# An antibody Fv against the surface composition regulator

The surface covered by this antibody was mostly helical, with aromatic and other nonpolar side chains lying beside a patch of charged and polar ones. It belonged to the surface composition regulator from Enterobacterales.

Here is the target: MVNFEKLIIQYGDQYTDFAASTIAFMESQQKAINADEVTKNMPKEKRQFFKERLVHYRHIYRPQQ

And here is the starting Fv: VH: QVQLVQSGAEVKKPGSSVKVSCKASGYTFTDYRIHWVRQAPGQGLEWMGEILAFRGWTDYNQRFKGRVTITADESTSTAYMELSSLRSEDTAVYYCARGDLPNPQYLDIWGQGTLVTVSS VL: DIVMTQTPLSLSVTPGQPASISCRSSQSLEGFFGFSNVHWYLQKPGQSPQLLIYEVSNRFSGVPDRFSGSGSGTDFTLKISRVEAEDVGVYYCMQKEIFTGTFGQGTKLEIK

Binder residues are labelled heavy or light, and numbering runs sequentially along each chain. All structures and binding effects here were computed, and would still have to be confirmed by experiment.

At the start, heavy CDR-H2 met target Asp13, Asp17 and Arg53, while CDR-H3 lay against target Ser21, Phe25 and Tyr57. The light chain covered nonpolar ground, including target Phe4, Phe18 and Met26. In each round, a script made changes to the best design so far, which we will call the template.

## Heavy CDR-H1 and CDR-H2, and the light-chain phenylalanines

Round 1 tried heavy D31I/F54L, and the predicted effect was strongly negative. In the template, heavy Asp31 rested against target Ile60 and heavy Phe54 against target Arg53. The variant could not be placed reliably, so its contacts were unknown. Losing a polar group or a flat ring beside arginine may have hurt, but the two changes could not be separated.

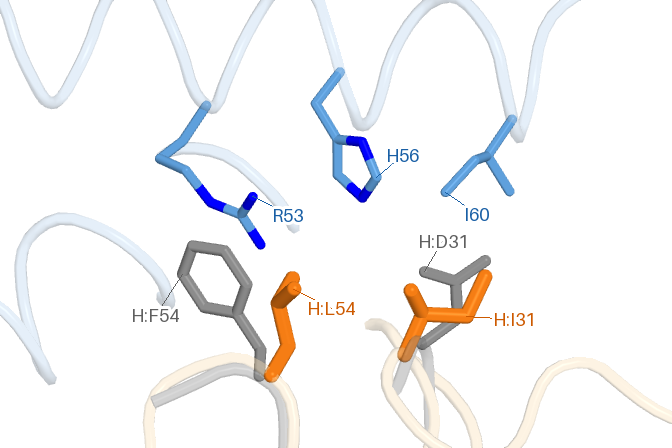
Heavy D31I/F54L is laid onto the earlier pose near target Arg53, His56 and Ile60, with old side chains gray, new ones orange and target residues blue. The close-ups each come from a single predicted structure, whose polar contacts are dashed; the description keeps to bonds found in a majority of the models.

In round 2, heavy L52H with light F99I scored about level with the template, which stayed. Heavy Leu52 had only grazed target Asp17 and Tyr57, whereas histidine hydrogen-bonded to Asp17. Meanwhile, the packing of light Phe99 against target Tyr15 dwindled to a faint touch with isoleucine. A gain and a loss may have cancelled.

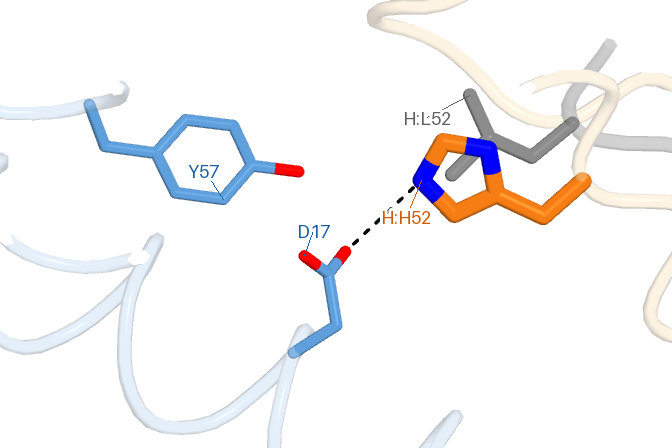
Heavy L52H is shown with target Asp17 and Tyr57.

Round 3 paired heavy T58N with light F99S, made no clear predicted difference, and was set aside. Heavy position 58 brushed target Gln14 with either side chain. Light Ser99 kept no lasting contact, suggesting that the ring against target Tyr15 contributed little at this stage.

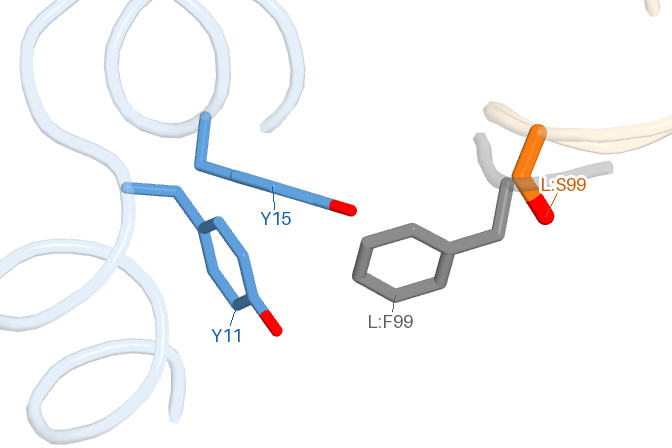
Light F99S appears beside target Tyr11 and Tyr15.

Heavy P104F and light F33L, in round 4, left the modelled interaction about as strong as before. Heavy Phe104 met target Phe25, as proline had. Light Leu33 held on to target Val2, Thr22 and Met26 but no longer reached Phe4 or Ile33. A smaller nonpolar group seemed tolerable in this pairing, though neither change was kept.

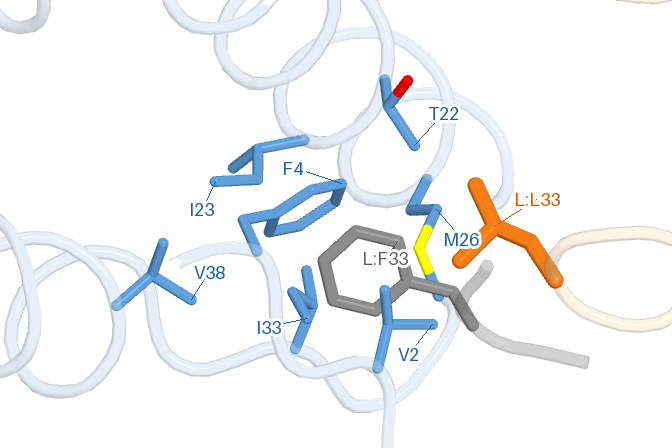
Light F33L is drawn among target Val2, Phe4, Thr22, Ile23, Met26, Ile33 and Val38.

Round 5 combined heavy L52K with light G31D, and the modelled interface improved. Where leucine had hardly made contact, heavy Lys52 formed a salt bridge with target Asp17 and a hydrogen bond to target Tyr57, despite the nearby positive charge of target Arg53. Light position 31 had no stable contact before or after.

Packing shifted elsewhere too: heavy Gln105 gained target Phe18, for example, and light Phe33 traded target Val2 for Ala19. The lysine's polar contacts seemed the likelier explanation, although that change was not tested alone. Both changes entered the template.

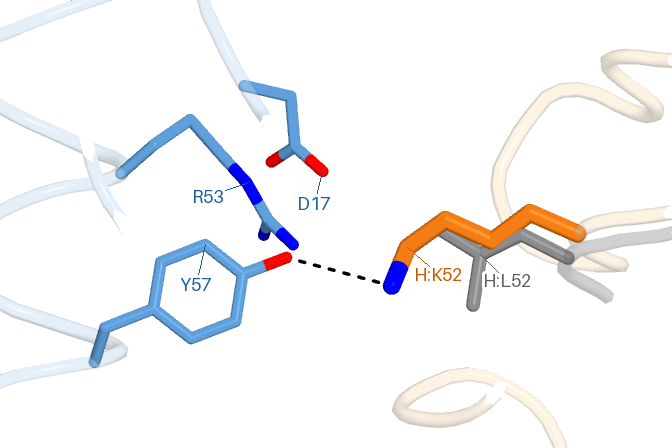
Heavy L52K is shown with target Asp17, Arg53 and Tyr57.

With heavy D31S and light F32L in round 6, the modelled interaction got weaker, and the pair was dropped. Heavy Ser31 preserved the hydrogen bond to target His56 that aspartate now made. Light Leu32 touched target Phe4, as phenylalanine had, and added Leu7. These contacts did not explain the decline.

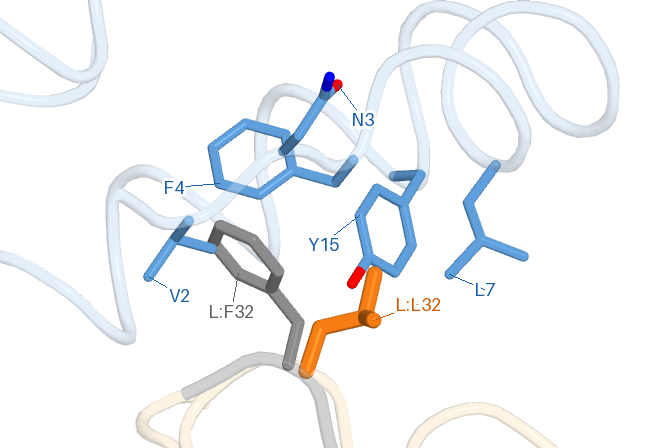
Light F32L appears with target Val2, Asn3, Phe4, Leu7 and Tyr15.

## The loops against the target's aromatic residues

Round 7 introduced heavy L101V/P104L, and the predicted effect was neutral. Heavy Leu101 had skimmed target Tyr61; valine packed against Tyr57 and Tyr61 and made a backbone hydrogen bond to target Ser21. Heavy Leu104 reached target Phe25, which proline no longer held. Notice that added contacts did not guarantee a better design: the template stayed.

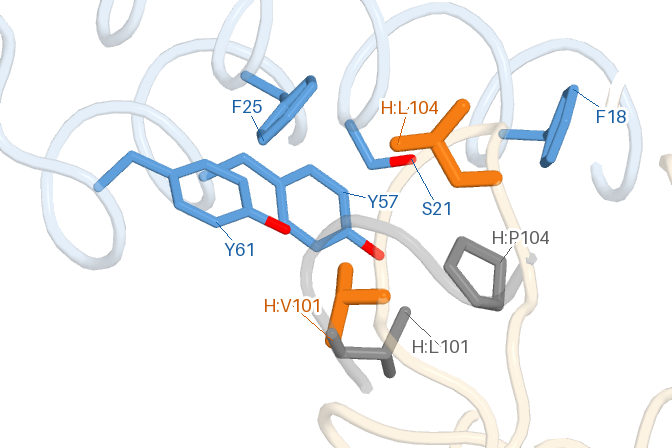
Heavy L101V/P104L is drawn with target Phe18, Ser21, Phe25, Tyr57 and Tyr61.

Heavy F54Y, alone in round 8, scored much like the template and was not adopted. Phenylalanine had lain against target Phe49 and Arg53, while tyrosine kept only Arg53, and light Phe35 lost target Thr22. The added hydroxyl brought no evident benefit.

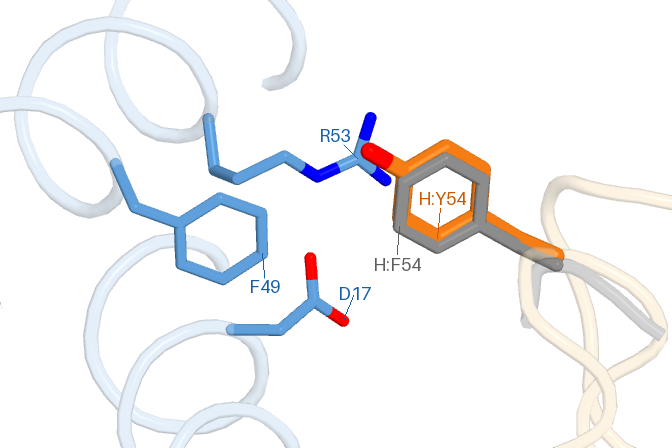
Heavy F54Y is shown beside target Asp17, Phe49 and Arg53.

Round 9 made the single change light I98P, which scored above the template and was carried forward. In CDR-L3, isoleucine had contacted target Gln14, Tyr15 and Phe18. Proline retained the aromatic partners, and neighbouring light Phe99 took over Gln14. Because proline restricts the backbone, it may have steadied a loop shape that fitted this helix.

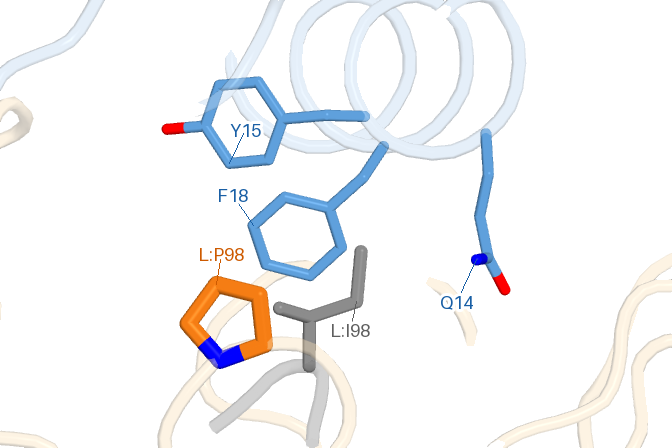
Light I98P appears with target Gln14, Tyr15 and Phe18.

In round 10 came heavy N103P, and the modelled interaction got stronger. Asparagine had packed against target Phe18 and Thr22, with a backbone hydrogen bond to Thr22. Proline gave up that bond and sat against target Thr22 and Phe25. Next door, heavy Pro102 gained backbone hydrogen bonds to target Ser21 and Tyr61, while light Phe33 picked up Phe18. A stiffer CDR-H3 plausibly presented its backbone better, and the change joined the template.

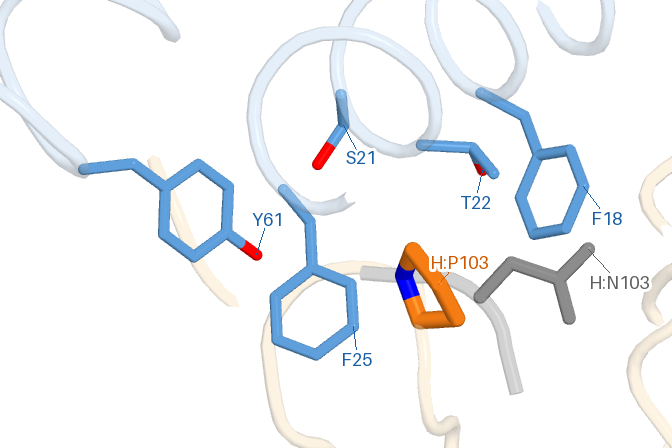
Heavy N103P is drawn among target Phe18, Ser21, Thr22, Phe25 and Tyr61.

## Around target Asp13, Gln14 and Asp17

Round 11 tested heavy K52R, and the modelled interface deteriorated. Arginine kept the charge, yet lost lysine's links to target Asp17 and Tyr57 and merely brushed Gln14. The hydrogen bonds from heavy Asp31 to target His56 and from heavy Arg33 to target Gln14 also disappeared, although CDR-H3 gained some packing. The bulkier guanidinium group perhaps fitted poorly here. Lysine stayed.

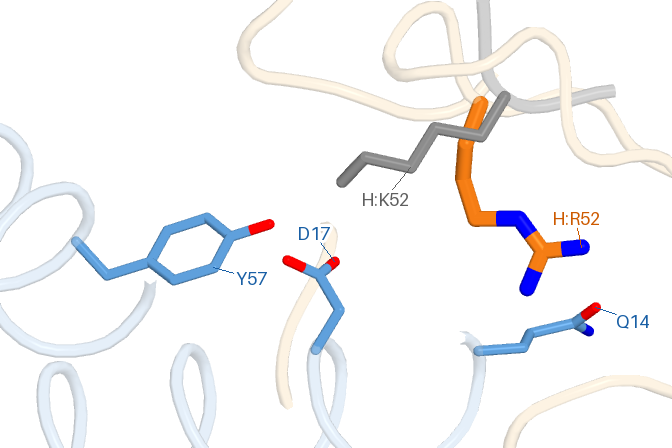
Heavy K52R is shown with target Gln14, Asp17 and Tyr57.

Heavy R55I with light P98S, in round 12, scored far below the template. Heavy Arg55 had formed a salt bridge with target Asp13 and leaned on Phe49, while light Pro98 had met target Tyr11 and Tyr15. No dependable arrangement emerged for the variant, which was discarded. Removing the charge pair, loosening CDR-L3, or both could have been responsible.

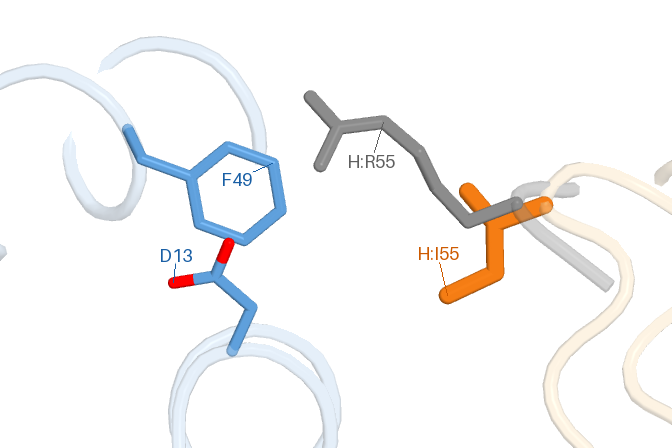
Heavy R55I is overlaid on the earlier pose beside target Asp13 and Phe49.

Round 13 brought back heavy F54Y, now with light E30V, and the modelled interface was essentially no better or worse. This time tyrosine kept both target Phe49 and Arg53, and heavy Leu101 gained target Tyr57. Light position 30 stayed out of regular contact. Either ring apparently served at heavy 54, and the template was retained.

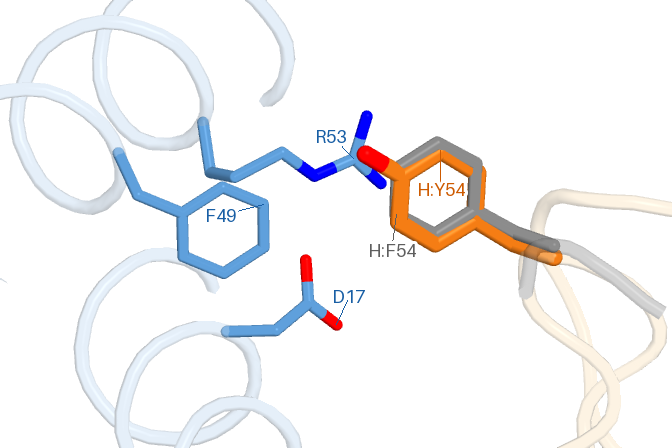
Heavy F54Y appears with target Asp17, Phe49 and Arg53.

For heavy R33Y in round 14, the predicted effect was negligible, so arginine remained. Both residues hydrogen-bonded to target Gln14, suggesting that this contact did not require a positive charge. Elsewhere, light Phe33 gained target Phe4, and light Pro98 exchanged target Tyr11 for Phe18.

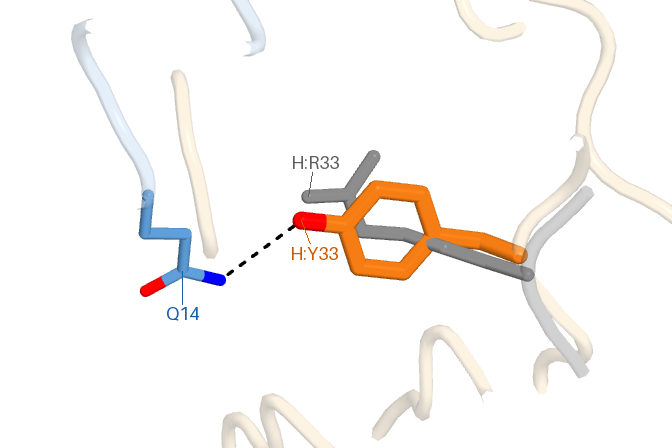
Heavy R33Y is drawn beside target Gln14.

## The flanks of heavy CDR-H3

Round 15 applied heavy D100N/P104G; the predicted effect was positive, and both changes were kept. Neither position held a persistent target contact before or after. Heavy Leu101 gained target Tyr57 and light Phe33 traded target Phe18 for Phe4, but light Pro98 lost target Tyr11 and heavy Lys52 lost its salt bridge to target Asp17. The contacts gave no clear explanation. Removing a charge or freeing the backbone may have let the loop settle differently.

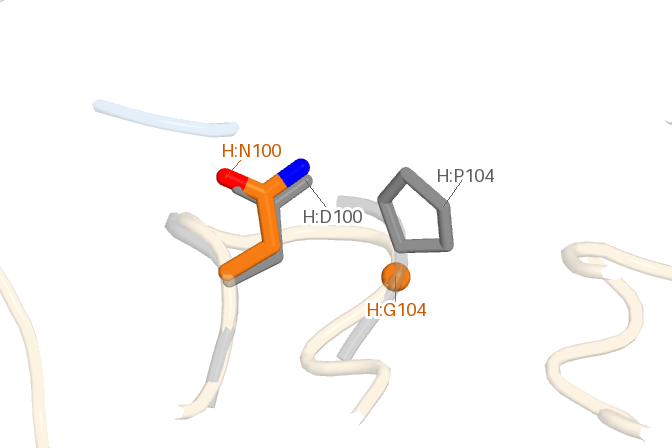
Heavy D100N/P104G is shown with no target residue near enough to draw.

## The whole interface

The design from round 15 was the best overall and scored far above the start, with a confidently predicted interface. It carried heavy L52K/D100N/N103P/P104G and light G31D/I98P.

Here is its sequence: VH: QVQLVQSGAEVKKPGSSVKVSCKASGYTFTDYRIHWVRQAPGQGLEWMGEIKAFRGWTDYNQRFKGRVTITADESTSTAYMELSSLRSEDTAVYYCARGNLPPGQYLDIWGQGTLVTVSS VL: DIVMTQTPLSLSVTPGQPASISCRSSQSLEDFFGFSNVHWYLQKPGQSPQLLIYEVSNRFSGVPDRFSGSGSGTDFTLKISRVEAEDVGVYYCMQKEPFTGTFGQGTKLEIK

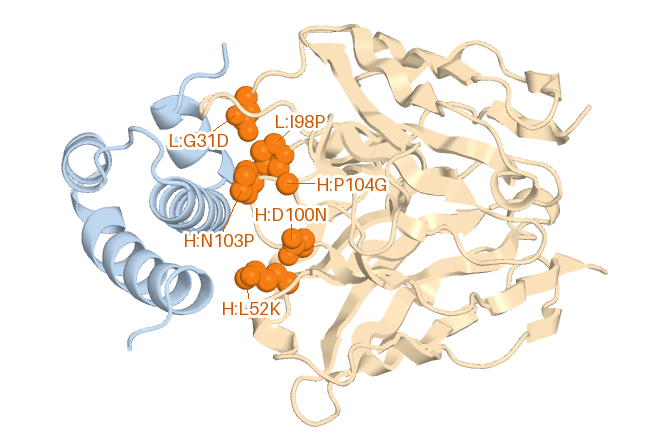
The final complex shows the target in pale blue and the binder in pale orange, with side chains that differ from the start as orange spheres.

So what did the predictions favor? At the charged patch, they favored polar partners of suitable shape: heavy Arg55 against target Asp13, and lysine at heavy 52, whose hydrogen bond to target Tyr57 outlasted its salt bridge. Heavy Arg33 and Asp59 hydrogen-bonded to target Gln14, and heavy Asp31 to target His56. Heavy Trp57 and an aromatic ring at heavy 54 supplied packing around target Phe49.

Across the nonpolar surface, they favored rings and hydrophobic side chains. Light Phe32, Phe33 and Phe35 together covered target Phe4, Thr22, Phe25 and Met26, while heavy Leu101 and Pro102 met target Tyr61. The clearest individual gains came from prolines at light 98 and heavy 103, each against target aromatic residues. That preference was local, since heavy 104 ended as glycine.

The predictions argued against arginine at heavy 52. They also disfavored heavy D31I/F54L, heavy D31S with light F32L, and heavy R55I with light P98S, although within each pair the blame could not be assigned to either change.